# Mutational analysis of a minibinder against the acyl carrier protein AcpP

The starting design is an 86-residue helical minibinder that lays its first and third helices against AcpP, an acyl carrier protein from Bacteroidota. All structures and binding outcomes described here come from computational prediction rather than measurement.

Target sequence: MKEKFLNAFKEALEIEEDKVEMSDVMSDFDTWDSMSRLSLIALLDEHFEIEISDDEFENMTTVQDLYDKVQTKVQADG

Starting design: SSREERAAIQLAFMVIERLYEVVRELERGEVGGEERRELLREAERLLENAEASLADIRALGHPSVTPAMYRFVDKVLERARAIARQ

Structure prediction before any mutation:
Amino acid sequence: MKEKFLNAFKEALEIEEDKVEMSDVMSDFDTWDSMSRLSLIALLDEHFEIEISDDEFENMTTVQDLYDKVQTKVQADG
Amino acid sequence: SSREERAAIQLAFMVIERLYEVVRELERGEVGGEERRELLREAERLLENAEASLADIRALGHPSVTPAMYRFVDKVLERARAIARQ
């Protein structure tokens, strides 16, 4: 699950494979903007069948925060 | 302008996200009566707006709209149309 999540995150933000740490602040990535967030929402829906709203992103800081949210939503749907 | 183009895309995807939320609420089936009818009316308005906005976005061809984003939108619209047929 974590590898699948990181691949989606890297694809949305167009990040090279070994340059994402779970402790990274999402808004510090140069490619972090409204369009990449939409791409991320789309990819997470496609791969995990979950919805994360734009408002929920405002309550998250790190890549770990997003991954924790994904895990919670997958378990709730599961 | 480029700024106007991005703003139009962002507004269109805001509509699509709201439509997705409304569709999911309708699919859960926990809402009935007049409340359900109001959600259905909202979904119909949002669907019409989303389809028009998407046509404009496709015509624009902005490279920031990725294939994954188009697939997500198409999925949302298909689910909305299914709800509307009930």

On binder helix 1, I9 and Q10 rest against target M35, F13 against L38 and Y20 against E51, while R6 and R24 form salt bridges with D33 and E51, respectively. On helix 3, A68 meets target L43, M69 meets L38 and S39, and F72 lies across I41, A42 and D45. Binder R71 pairs with target E46, and K75 with D45.

Each variant is built on the running best and compared with it. All mutations are in the binder.

## E17D+S64D

Introducing E17D+S64D is predicted to raise binding to the target substantially. In helix 1, E17 only grazes target L38 and D54, whereas the shorter D17 sits near the like-charged D54. In a loop, S64 makes marginal contact with target M35, while D64 packs against it and approaches the acidic E14. Binder R6 also gains contact with M35.

Closer packing around M35 may help, but bringing negative charges together does not explain a gain, and neither mutation can be credited alone. The double mutant becomes the running best.

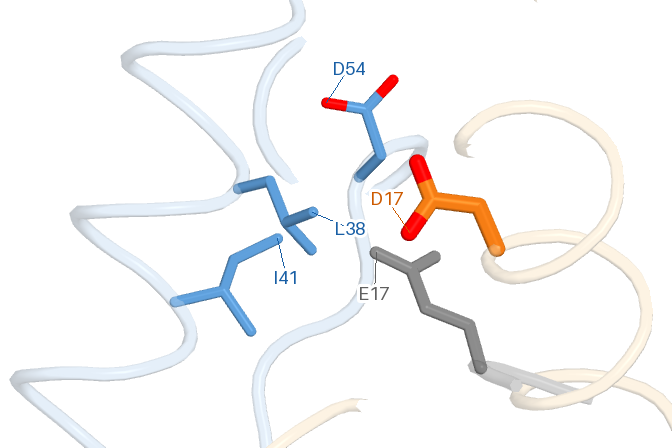
E17D near target L38, I41 and D54, with the old side chain in gray, the new one in orange and target residues in blue. The close-ups each come from a single predicted structure, whose polar contacts are dashed; only those that persist from model to model count as bonds in the text.

## R6N+F72I

R6N+F72I in the binder is expected to lower affinity sharply. Before the change, R6 in helix 1 pairs with target D33 and touches M35, and F72 in helix 3 covers L38, I41, A42 and D45. The variant yields no reliable binding pose, so its contacts are unknown. It gives up both a positive charge and a broad aromatic surface, and either loss could be responsible. Neither mutation is kept.

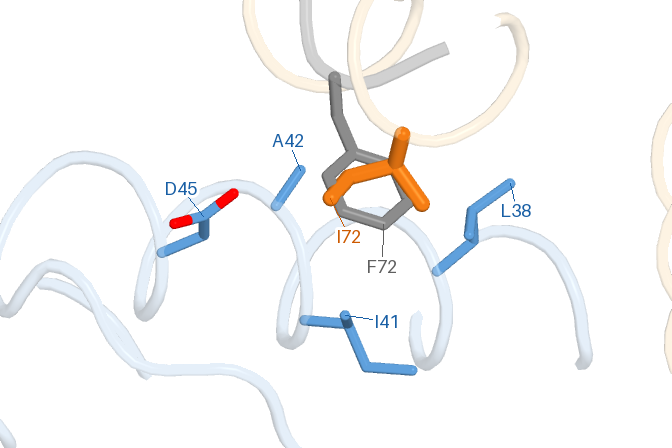
F72I with target L38, I41, A42 and D45.

## F72Y

The modelled effect of F72Y is a large reduction in binding. Tyrosine retains the contacts with target L38, I41 and A42 but loses the one with D45. Its added hydroxyl may be hard to accommodate in this largely nonpolar site, since burying a polar group without a partner is costly. F72 stays.

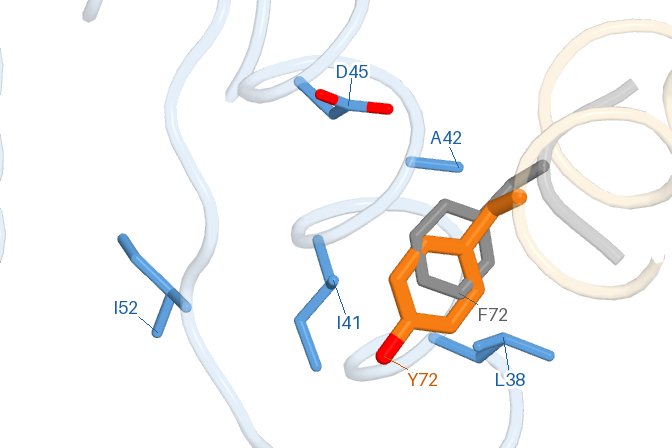
F72Y with target L38, I41, A42, D45 and I52.

## Q10L

Introducing Q10L lowers predicted binding. In the running best, this helix 1 glutamine hydrogen-bonds to target D33 and packs against M35. Leucine cannot form that bond and contacts S34 and L38 instead. Binder F72 also loses contact with L38, and D64 moves away from E14. The new packing apparently fails to make up for the lost contacts, and Q10 is retained.

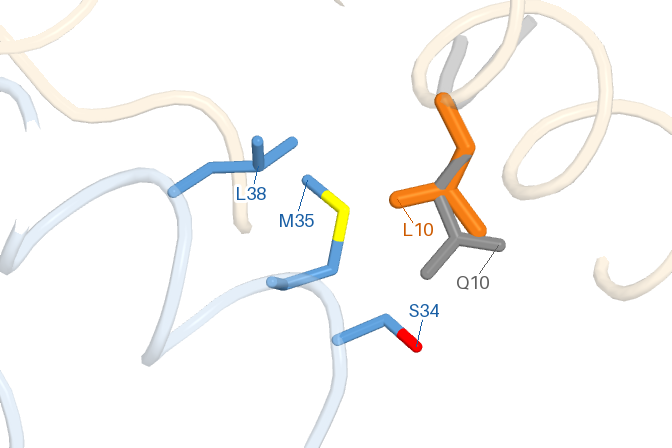
Q10L with target S34, M35 and L38, shown with the old binder laid onto the new pose.

## R24N

R24N is expected to lower affinity for the target. From helix 1, R24 packs against target E51 and forms salt bridges with E51 and E56, although it also lies near the positive K73. The short, neutral asparagine only brushes E51, and binder M69 loses contact with L38. Arginine's reach and charge seem to outweigh any repulsion from K73, and R24 remains in place.

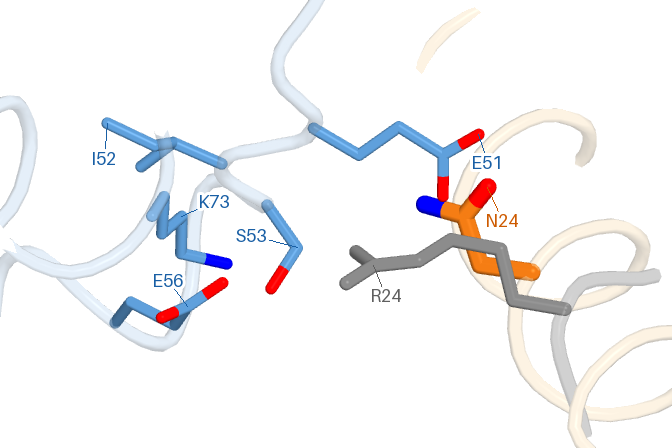
R24N with target E51, I52, S53, E56 and K73.

## R79E

In the prediction, R79E greatly reduces binding. R79, in helix 3, forms a salt bridge with target E51 in the running best. Glutamate reverses the charge facing this acidic residue, which probably replaces attraction with repulsion, and no dependable pose is found. The mutation is discarded.

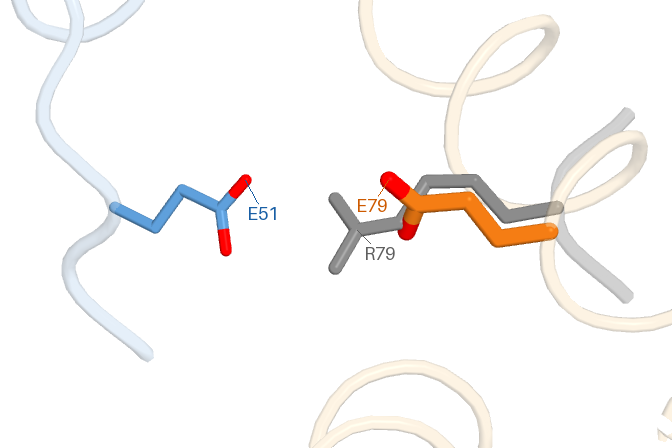
R79E with target E51.

## Q10M+D64N

Introducing Q10M+D64N is predicted to weaken binding. Methionine at position 10 touches target D33 and M35 but lacks glutamine's hydrogen bond to D33. In the loop, N64 removes the negative charge near target E14, yet has only faint contact with E14 and M35.

The lost hydrogen bond echoes Q10L, though the effects of the two mutations cannot be separated here. The running best is unchanged.

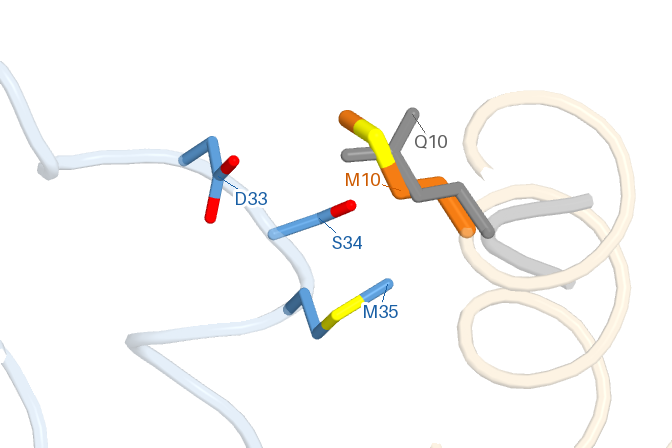
Q10M with target D33, S34 and M35.

## F72M

F72M is expected to lower affinity considerably. The variant cannot be placed on the target with confidence. Methionine is hydrophobic, but its slim, flexible chain may be a poor substitute for a rigid ring spanning target L38, I41, A42 and D45. Hydrophobicity alone appears insufficient, and F72 is kept.

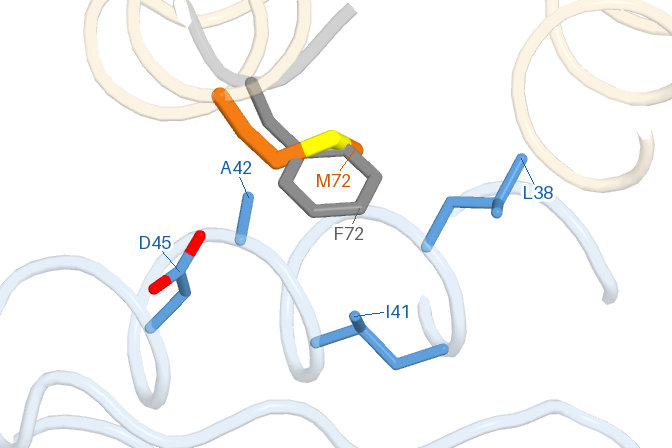
F72M with target L38, I41, A42 and D45.

## R24H

The computed effect of R24H is a steep drop in binding, and no reliable pose emerges. Histidine is shorter than arginine and mostly uncharged at neutral pH, so it is unlikely to sustain the salt bridges to target E51 and E56. As with R24N, the result points to a need for a long, positive side chain. R24 is retained.

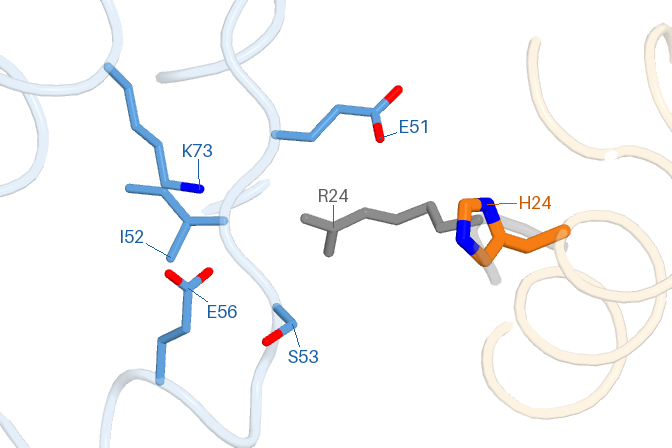
R24H with target E51, I52, S53, E56 and K73.

## R79H

Introducing R79H is predicted to lower binding markedly. The salt bridge from R79 to target E51 gives way to a complex too uncertain to interpret. Unlike glutamate, histidine brings no negative charge, so losing arginine's charge and reach seems damaging even without added repulsion. R79 stays.

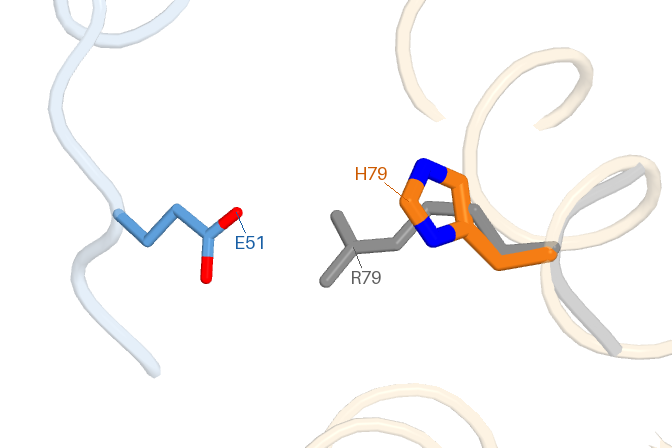
R79H with target E51, shown with the variant laid onto the earlier design's pose.

## R71Q

R71Q in the binder is expected to lower affinity. R71, in helix 3, forms a salt bridge with target E46, whereas the neutral glutamine makes no consistent contact with the target. This charge pair appears to contribute, although the penalty is smaller than for the substitutions at R79. The mutation is not carried forward.

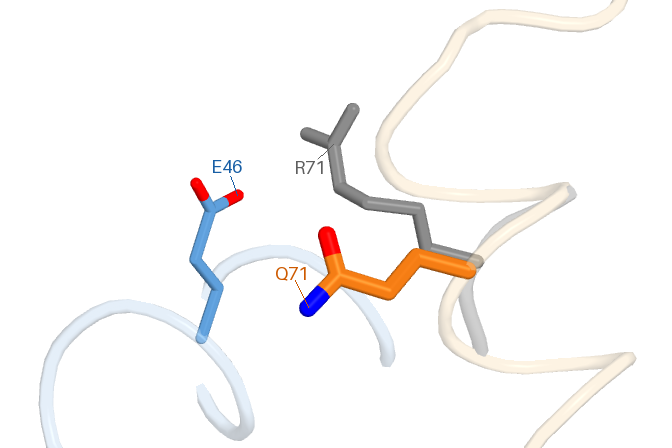
R71Q with target E46.

## E21I

In the model, E21I boosts binding. E21, in helix 1, packs against target S53 but places its negative charge near D55. Isoleucine packs against both residues and carries no charge. Elsewhere, binder R24 gains a hydrogen bond to S53 and F13 gains contact with M35, while M69 loses contact with L38.

Relief of repulsion, together with the added packing, is a plausible explanation. E21I joins E17D+S64D in the running best.

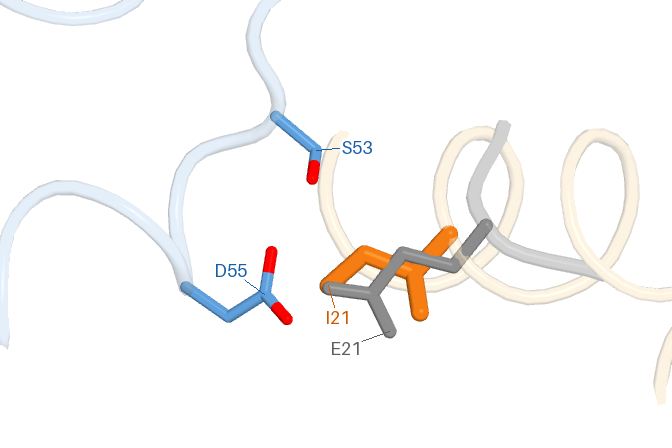
E21I with target S53 and D55.

## F13Y

Introducing F13Y is predicted to lower binding substantially. F13, in helix 1, lies against the hydrophobic target residues M35 and L38. Tyrosine keeps L38, adds contacts with S34 and D54 and hydrogen-bonds to D54, but it leaves M35, as does binder Q10. The new hydrogen bond apparently does not compensate for the poorer coverage of M35. The variant is set aside.

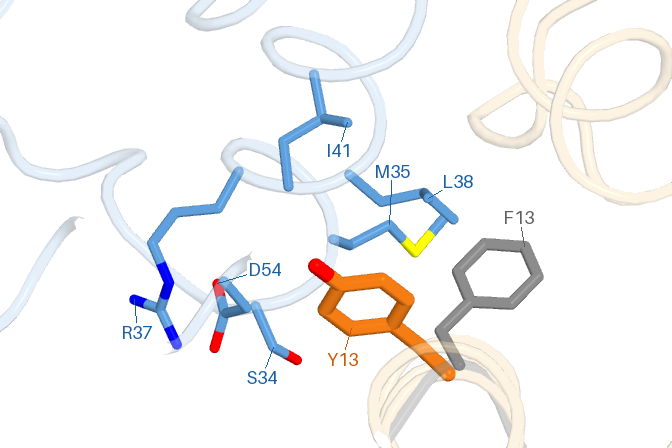
F13Y with target S34, M35, R37, L38, I41 and D54.

## F72G

F72G is expected to lower affinity sharply, and it produces no dependable pose. Glycine removes the entire side chain that covers target L38, I41, A42 and D45, and it may also destabilize binder helix 3. The running best keeps F72.

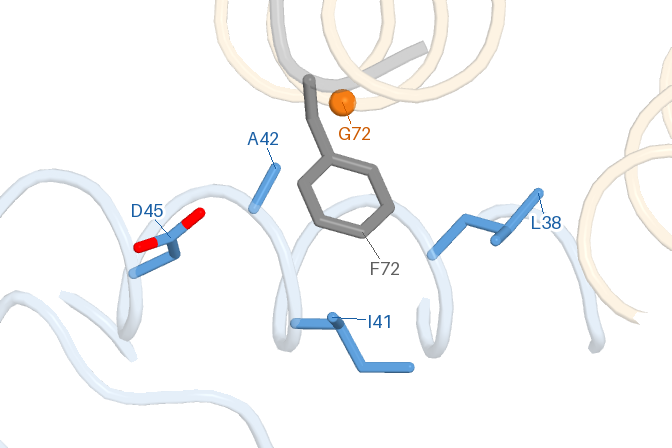
F72G with target L38, I41, A42 and D45.

## F13I

The predicted effect of F13I is a large boost in binding. Isoleucine preserves the packing against target M35 and L38 and adds S34. Binder Y20 gains contact with E51, D64 with M35, and M69 with L38. Binder Q10 loses both its hydrogen bond to D33 and its contact with M35, so that bond is not required in this context.

A compact, branched side chain may let the binder settle more closely than either aromatic ring allows. F13I is carried into the running best.

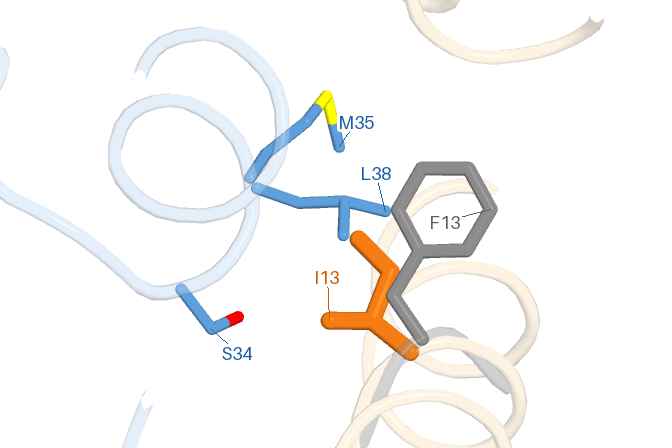
F13I with target S34, M35 and L38.

## D64A

Introducing D64A is predicted to leave binding essentially intact. Alanine removes the loop's negative charge near target E14 but also gives up most of the contact with M35. These effects may cancel, or both may be small. Aspartate is evidently dispensable here, but the variant offers no clear advantage and D64 is kept.

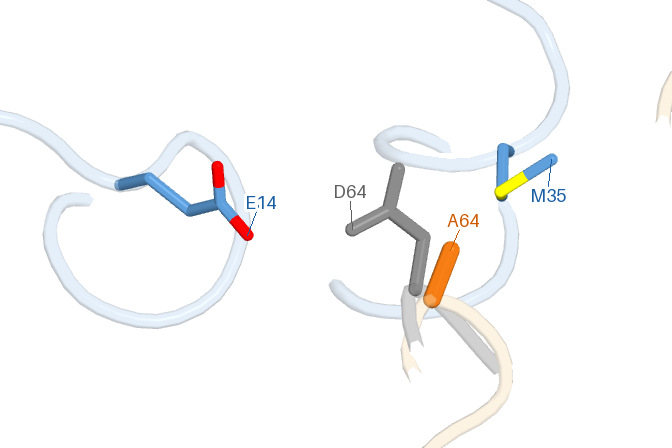
D64A with target E14 and M35.

## Final design

The best design overall carries F13I+E17D+E21I+S64D. It is predicted to bind far better than the starting design, and its interface is modelled with confidence.

Final sequence: SSREERAAIQLAIMVIDRLYIVVRELERGEVGGEERRELLREAERLLENAEASLADIRALGHPDVTPAMYRFVDKVLERARAIARQ

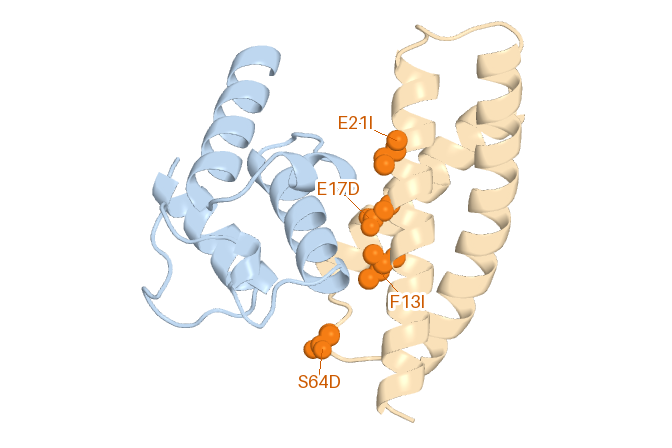
The whole final complex, with the target in pale blue, the binder in pale orange and side chains that differ from the start as orange spheres.

## What the target wants from a binder

The predictions favor closely fitted nonpolar side chains over the target's helical patch of M35, L38, I41 and A42, supplied by binder I9, I13, M69 and F72. Position 13 does best with compact isoleucine, while position 72 prefers phenylalanine to every replacement tried. Tyrosine is disfavored at both.

Around this patch, the predictions favor long, positive side chains facing the target's acidic residues: binder R24 for E51 and E56, R79 for E51, and R71 for E46. Binder K75 also pairs with D45, though it is untested. Shortening and neutralizing these arginines lowers predicted binding, as does reversing the charge at position 79.

At binder position 21, beside target S53 and D55, isoleucine is favored over glutamate. Nearby like charges are not always prohibitive, however: D17 remains close to target D54, and position 64 accepts aspartate or alanine. Glutamine is preferred to leucine at position 10, at least while F13 is present. Overall, the predictions favor keeping M35 and L38 covered and preserving these salt bridges, and they disfavor trading that packing for an extra hydrogen bond.